Scientist: The target is a metalloregulator ArsR/SmtB family transcription factor from Actinomycetota.

Target sequence: MDVFAVLAEPARRRILDRLRRSESSVGELVRELSMGQPAVSKHLKVLREAGLVSSRTAAQQRIYRVEPRPLAALDEWLAPYRRLWDDRLDALEAHLDRQE

Starting binder sequence: SEDDIFMILFKIEDPFDEEEAREMYRLLMRIRRLVERRIEREGEEPSEEEIEEFREALEKLKEMYERYKPYLSDRNVRMVKLFQRFLEQQINQ

A model of the two together, with the target as the first chain:
């Protein structure tokens, strides 16, 4: 499953956003995101298989963290399209400024 | 396509569910096309039908903005504000 399909799911984006702030256990995600544990575990599996999160064992808990490299690659891929969009907004703004 | 890429960027930046994202996307793309057509025909007076179309789009855009503004990215807020400004200008000519 490609990264875009993985990120299309809002629940997975919520999990990534939480993990971006700090690494976390499944239990913490369940409590903080108000999501059922089976759903959190399923989404974490998908995210891990896509390389977007990794885990380690600490004190008999599994701790998840975001993997920044795949997200940086996605961001780099999107940057030209963001600039295209920004350029269009700049052009619209300039057009509107001329109409005054 | 540009529309597909815009949808991807919109979904990634804003935390809306799929139905909300699709509804807002359709509105924003409709307005984008209205803007493009008007700029291409700059100098021509809009018809009464076009002005009513602009009023309807503006009303829906304002409703969408008020409903979702706590969740919109800065880029999307900027887009909405520029679209609002454009539509108001066309209506008030």
């Amino acid at each position: 499953m490609d990264v875009f399909a993985v990120l299309a799911e809002p629940a997975r984006r919520r999990i990534l956003d939480r993990l971006r702030r700090s690494e976390s256990s499944v239990g913490e995600l369940v409590r903080e995101l108000s999501m059922g544990q089976p759903a959190v575990s399923k989404h974490l599996k998908v995210l891990r298989e896509a390389g977007l999160v990794s885990s380690r064992t600490a004190a008999q808990q599994r701790i998840y963290r975001v993997e920044p490299r795949p997200l940086a690659a996605l961001d780099e891929w999107l940057a030209p399209y963001r600039r295209l969009w920004d350029d269009r907004l700049d052009a619209l703004e300039a057009h509107l400024d001329r109409q005054e | 396509s540009e529309d597909d890429i815009f949808m991807i960027l919109f979904k990634i930046e804003d935390p809306f569910d799929e139905e909300e994202a699709r509804e807002m996307y359709r509105l924003l793309m409709r307005i984008r096309r209205l803007v493009e057509r008007r700029i291409e025909r700059e100098g021509e007076e809009p018809s009464e039908e076009e002005i009513e179309e602009f009023r309807e789009a503006l009303e829906k855009l304002k409703e969408m903005y008020e409903r979702y503004k706590p969740y919109l990215s800065d880029r999307n807020v900027r887009m909405v504000k520029l679209f609002q400004r454009f539509l108001e200008q066309q209506i008030n000519q």

All structures and effects on binding are computer predictions rather than measurements.

What happens with E13N and D14Y, at the end of the binder's first helix?

Colleague: Predicted affinity falls, so the starting design remains our reference, the best so far. Binder Glu13 forms a salt bridge with target Arg82, while binder Asp14 has no stable partner. The variant cannot be placed reliably on the target. Losing the charge pair may hurt, but so may the bulky tyrosine.

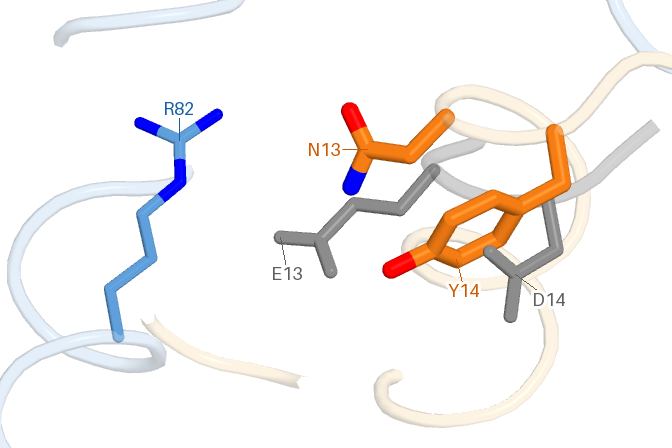
E13N and D14Y with target Arg82, showing old side chains in gray, new ones in orange and target residues in blue. In every panel, a dashed line is a polar contact in that particular model; a bond that most other predictions lack is treated as absent in the text.

Scientist: What about I5T and I12F in helix 1, with L82I in helix 4?

Colleague: They lower predicted affinity. In the reference, binder Ile5 rests on target Tyr81, binder Ile12 grazes target Leu78, and binder Leu82 lies against target Leu89, Leu92 and Glu93. The changes alter nonpolar side chains on both helices, and without a dependable model of the complex, none can be singled out.

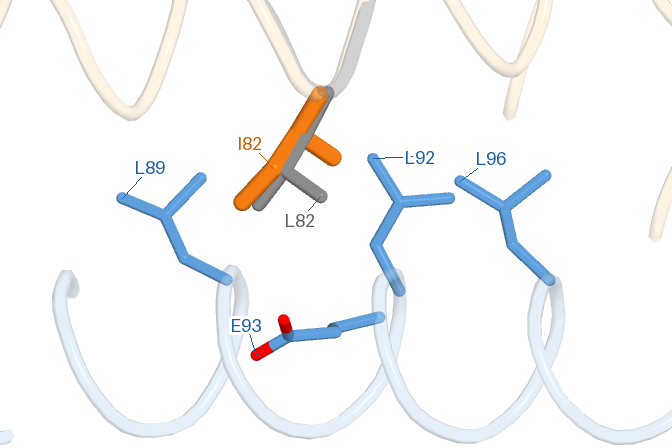
L82I with target Leu89, Leu92, Glu93 and Leu96, the variant overlaid on the reference pose.

Scientist: And I5A alone?

Colleague: Predicted affinity holds about level, and the change is not kept. Isoleucine touches target Tyr81, while alanine touches both Tyr81 and Trp77. A methyl group seems sufficient against these aromatic rings.

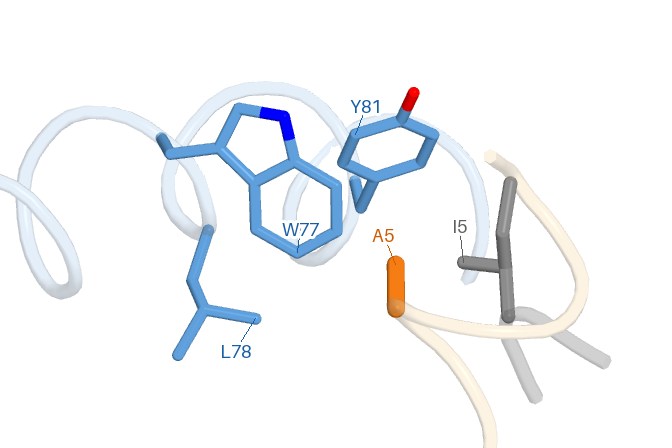
I5A with target Trp77, Leu78 and Tyr81.

Scientist: How does L82I fare alongside R85H, a turn further along helix 4?

Colleague: The pair brings a fall in predicted affinity. Binder Arg85 lies on target Leu96, hydrogen-bonds to its backbone, and forms salt bridges with target Asp97 and Glu100. The variant's placement is uncertain, but a shorter, mostly neutral histidine would struggle to replace those bridges. Isoleucine, branching nearer the backbone, may also fit less well than binder Leu82.

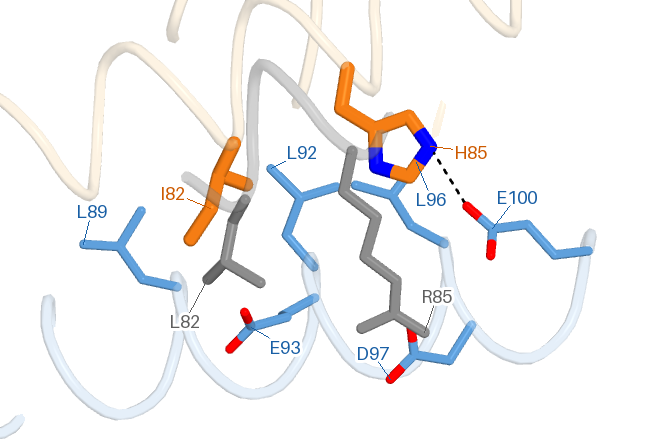
L82I and R85H with target Leu89, Leu92, Glu93, Leu96, Asp97 and Glu100.

Scientist: What do D14Q in the loop and R78W in helix 4 do?

Colleague: Predicted affinity drops. Binder Asp14 has no steady contact to lose, but binder Arg78 leans on target Leu89 and pairs with target Asp90 and Glu93. Tryptophan cannot supply that positive charge, which is a plausible cause, although the changes come together and no clear binding pose emerges.

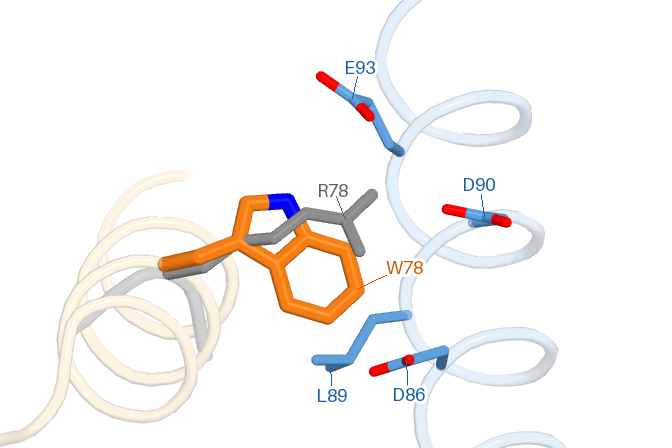
R78W with target Asp86, Leu89, Asp90 and Glu93, the variant superimposed on the reference pose.

Scientist: Suppose D14S comes with F83Y in helix 4?

Colleague: There is little change in predicted affinity, so the reference stays. Binder Ser14 gains a backbone hydrogen bond with target Arg13, and binder Phe86 now meets target His95. The new tyrosine sits against target Leu92 as phenylalanine does. Extra contacts evidently need not bring a net gain.

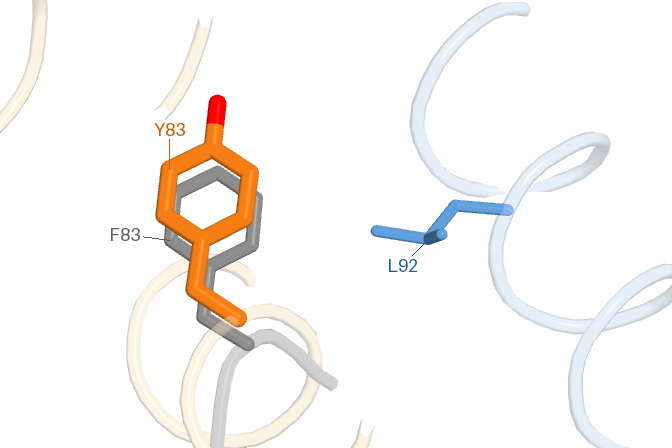
F83Y with target Leu92.

Scientist: What comes of F6M in helix 1 and R75E in helix 4?

Colleague: Predicted affinity goes down. Binder Phe6 rests against target Trp85, while binder Arg75 bridges to target Asp86 despite lying near the positive target Arg82. Glutamate might relieve that repulsion only to create another with the aspartate, and methionine gives up an aromatic ring. The modelled complex is too uncertain to say more.

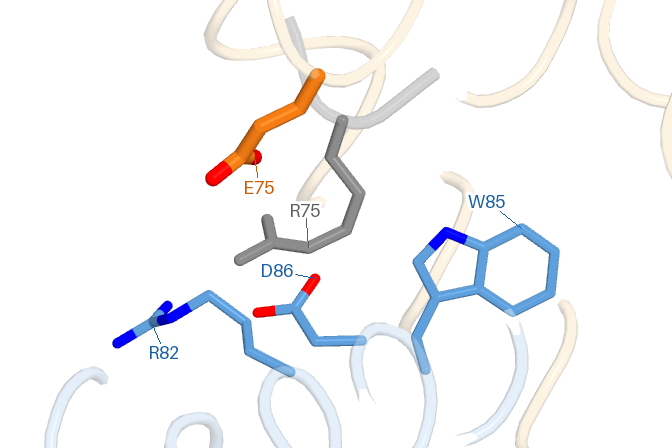
R75E with target Arg82, Trp85 and Asp86.

Scientist: And L82F with F86V, both in helix 4?

Colleague: Predicted affinity falls sharply. In the reference, binder Leu82 and Phe86 together cover a strip of target Leu89, Leu92, Glu93 and Leu96. Enlarging the first could crowd it, and shrinking the second could leave a gap, though there is no trustworthy pose to confirm either.

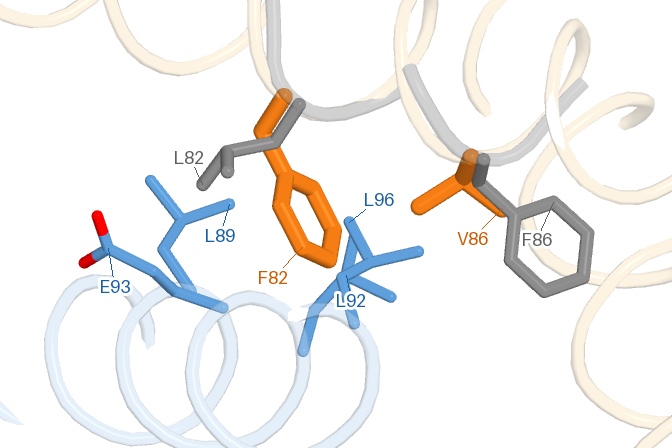
L82F and F86V with target Leu89, Leu92, Glu93 and Leu96, the variant overlaid on the reference pose.

Scientist: Does Q89S, near the end of that helix, matter?

Colleague: It leaves predicted affinity about the same and is not adopted. Glutamine lies against target Gln99, whereas serine only brushes it and target Leu96. Binder Ile39 loses target His95, binder Glu42 loses its hydrogen bond to target Gln99, and binder Arg75 stops resting on target Arg82. These contacts appear to contribute little here.

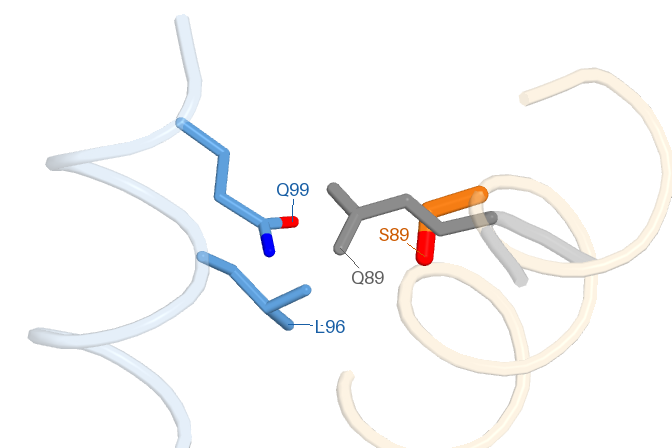
Q89S with target Leu96 and Gln99.

Scientist: What if L82F is paired with the loop change F16Y?

Colleague: The fall in predicted affinity is large. Binder Phe16 makes a backbone hydrogen bond with target Arg13, which tyrosine could in principle keep. The variant has no reliable pose, but both variants containing L82F fare much worse, suggesting that a ring fits poorly among target Leu89, Leu92 and Glu93. Neither isolates that change.

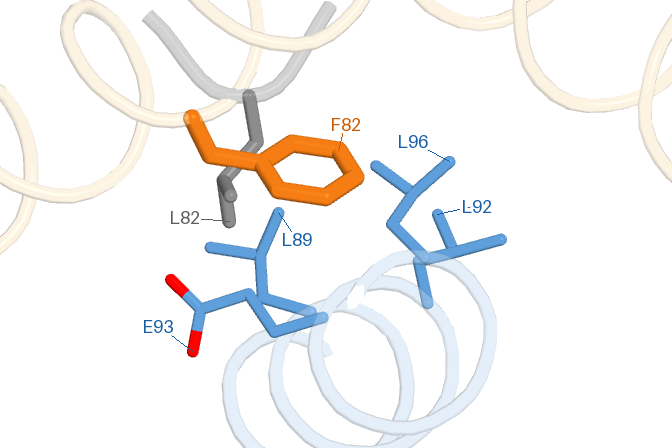
L82F with target Leu89, Leu92, Glu93 and Leu96.

Scientist: How about K11I in helix 1 and M79Q in helix 4?

Colleague: Predicted affinity rises, and this variant becomes the reference. Binder Lys11 hardly reaches target Arg13, whereas isoleucine settles against target Ala8. Binder Gln79 keeps methionine's contacts with target Trp85 and Leu89 and adds a hydrogen bond to the tryptophan. Binder Phe6 also gains target Leu84 and Arg88. Added packing and the polar bond could both help.

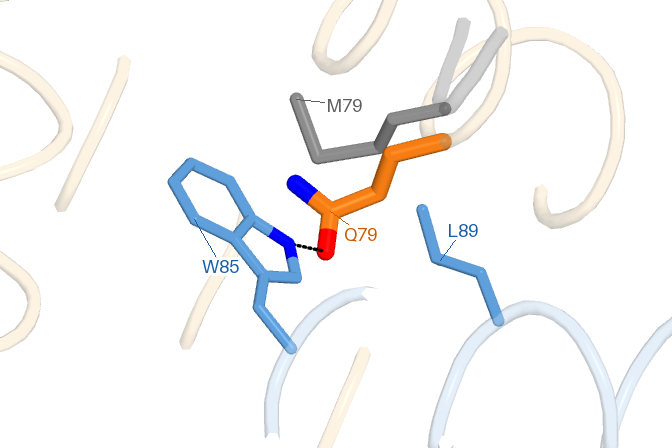
M79Q with target Trp85 and Leu89.

Scientist: What follows from I8K and L9I in helix 1, with P15N in the loop?

Colleague: They raise predicted affinity, and all three carry forward. Binder Lys8 keeps isoleucine's contact with target Phe4. Binder Ile9 retains target Leu78 and Trp85 but loses Tyr81 and Arg82, and binder Asn15, like proline, only skims target Arg13. Elsewhere, binder Ile12 gains target Phe4 and a backbone hydrogen bond with target Arg13, while binder Val35 loses target Leu92. Helix 1 may sit better, but no single change can take the credit.

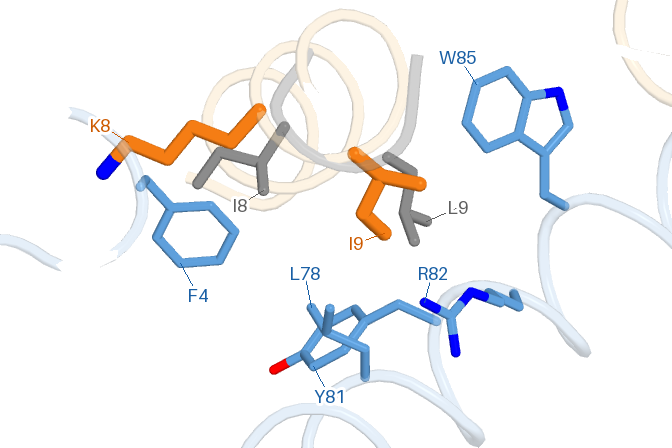
L9I and I8K with target Phe4, Leu78, Tyr81, Arg82 and Trp85.

Scientist: What do I5A and D14S do on this reference?

Colleague: Predicted affinity rises greatly, making this the new reference. Binder Ala5 touches target Trp77 and Tyr81, and binder Ser14 has a backbone hydrogen bond with target Arg13, just like the residues they replace. However, binder Ile9 regains target Tyr81 and Arg82, and binder Glu2 reaches target Leu84. Perhaps the smaller side chains let helix 1 settle closer. Both changes appear in earlier variants with no clear effect, so the benefit seems to depend on their pairing or on the surrounding sequence.

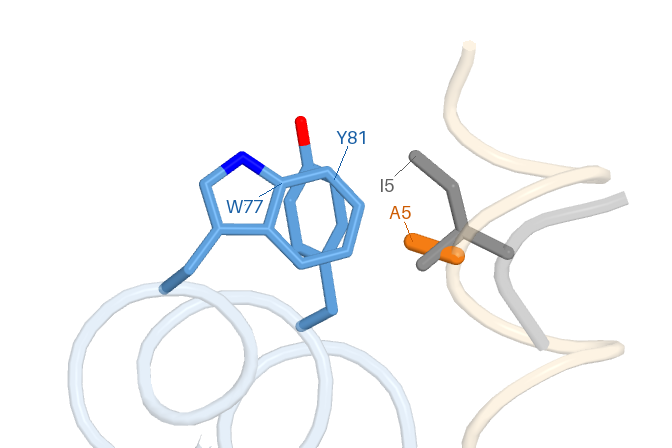
I5A with target Trp77 and Tyr81.

Scientist: And E18M, in helix 2?

Colleague: That lowers predicted affinity. Binder Glu18 sits against target Ala8, which methionine scarcely touches. A more hydrophobic side chain probably offers little unless it is buried against something.

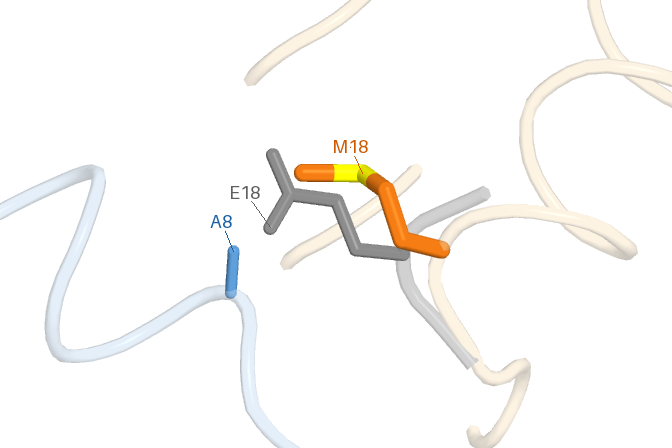
E18M with target Ala8.

Scientist: How do F6Y and R75Q fare together?

Colleague: Predicted affinity drops steeply. Binder Phe6 nestles among target Tyr81, Leu84, Trp85 and Arg88, but tyrosine keeps only the tryptophan, perhaps because its hydroxyl is hard to accommodate. Binder Gln75 reduces the salt bridge with target Asp86 to a hydrogen bond and loses arginine's packing against target Arg82 and Trp85. Binder Ile9, Phe10 and Ile11 also shed contacts. Either change could be responsible.

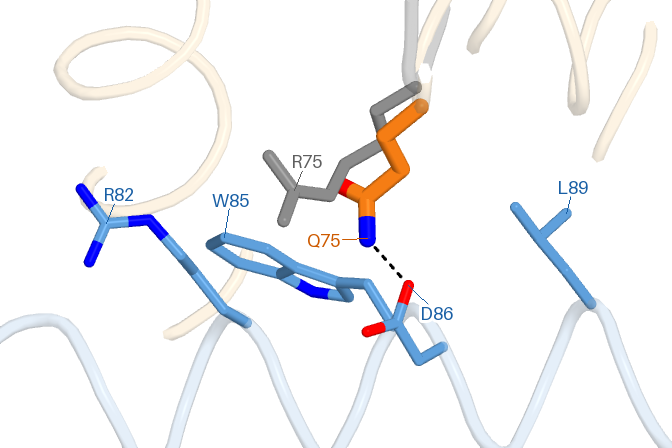
R75Q with target Arg82, Trp85, Asp86 and Leu89.

Scientist: What about K8F, in helix 1?

Colleague: Predicted affinity declines. Binder Lys8 touches target Phe4 and Trp77, while phenylalanine reaches target Phe4, Leu7, Leu74 and Leu78. Meanwhile, binder Ile12 loses target Phe4, and binder Glu42 loses a hydrogen bond to target His95. The ring may displace its neighbour, though the contacts do not settle why broader packing fares worse.

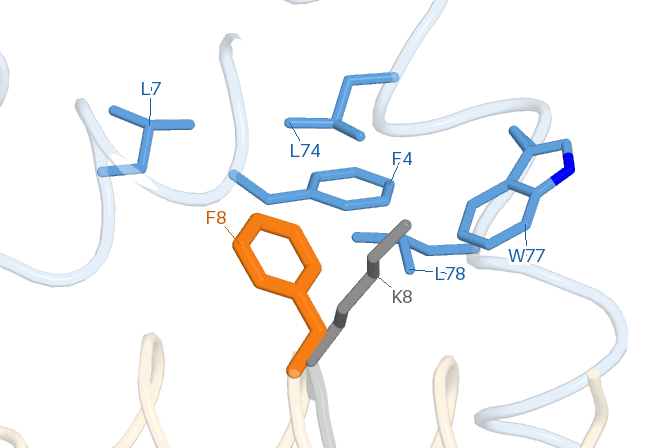
K8F with target Phe4, Leu7, Leu74, Trp77 and Leu78.

Scientist: What does R22I do in helix 2?

Colleague: It brings predicted affinity down. Binder Arg22 only grazes target Phe4, and isoleucine makes no lasting contact. The bond from binder Glu42 to target His95 disappears again, but these small differences do not clearly explain the result.

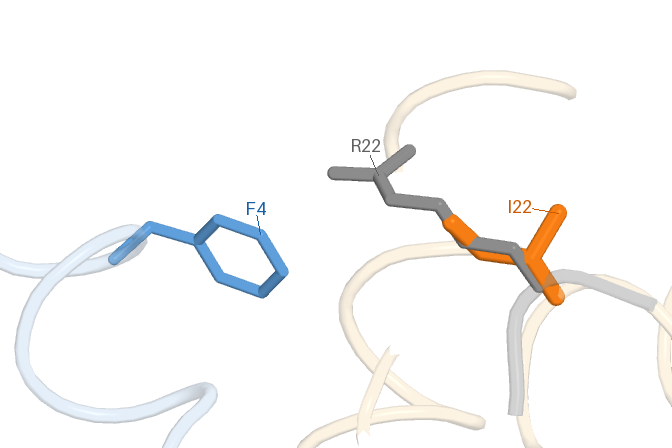
R22I with target Phe4.

Scientist: And Q79I, in helix 4?

Colleague: Predicted affinity falls, so glutamine stays. Isoleucine still touches target Trp85 and Leu89 but cannot form glutamine's hydrogen bond to the tryptophan. Binder Ile9 and Phe10 also lose that ring, although binder Met29 gains it. Together with the earlier variant replacing methionine, this suggests that the site favors a polar partner.

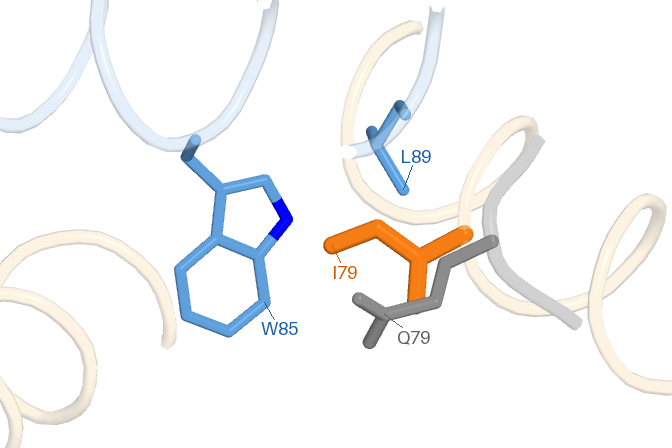
Q79I with target Trp85 and Leu89.

Scientist: What happens with I12L, in helix 1?

Colleague: Predicted affinity goes up, and the change is kept. Leucine preserves the contact with target Phe4 and the backbone hydrogen bond with target Arg13, and also reaches target Leu7. Branching further from the backbone seems to suit this nonpolar patch. The gain comes even though binder Glu13 loses its salt bridge to target Arg82 and binder Glu42 its bond to target His95, so neither looks essential.

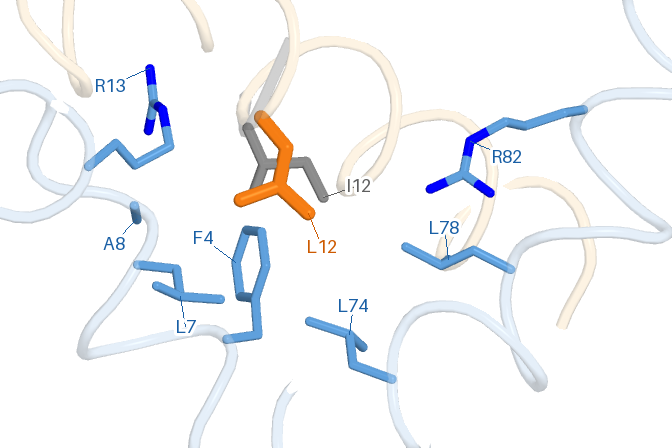
I12L with target Phe4, Leu7, Ala8, Arg13, Leu74, Leu78 and Arg82.

Scientist: Which design is best overall?

Colleague: The current reference, whose predicted affinity is far above that of the start. It carries I5A, I8K, L9I, K11I, I12L, D14S, P15N and M79Q, and its interface is modelled with confidence.

Final binder sequence: SEDDAFMKIFILESNFDEEEAREMYRLLMRIRRLVERRIEREGEEPSEEEIEEFREALEKLKEMYERYKPYLSDRNVRQVKLFQRFLEQQINQ

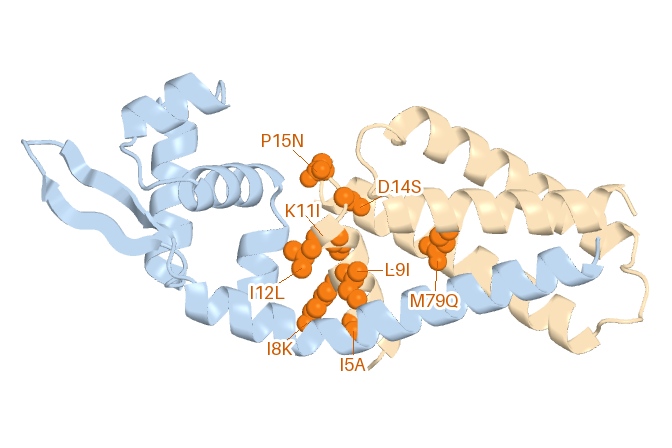
The whole final complex, with the target in pale blue, the binder in pale orange and side chains that differ from the start as orange spheres.

Scientist: So what does this target want from a binder?

Colleague: The predictions favor two helices fitted closely to its nonpolar surface. On binder helix 1, that means a small Ala5 against target Trp77 and Tyr81, with aromatic Phe6 and Phe10 and aliphatic Ile9 around target Trp85. Binder Ile11 and Leu12 cover target Phe4, Leu7 and Ala8, and join binder Ser14 in backbone hydrogen bonds with target Arg13.

On helix 4, they favor a hydrogen-bonding Gln79 beside target Trp85, and hydrophobic binder Leu82, Phe83 and Phe86 along target Leu89, Leu92 and Leu96. Positive binder Arg75, Arg78 and Arg85 match the target's acidic row of Asp86, Asp90, Glu93, Asp97 and Glu100.

They argue against simply adding hydrophobic side chains, since K8F, E18M, R22I and Q79I each lower predicted affinity. It also looks best to avoid replacing binder Phe6, Leu82 or those arginines, especially with a ring at position 82, though that evidence comes only from combined changes.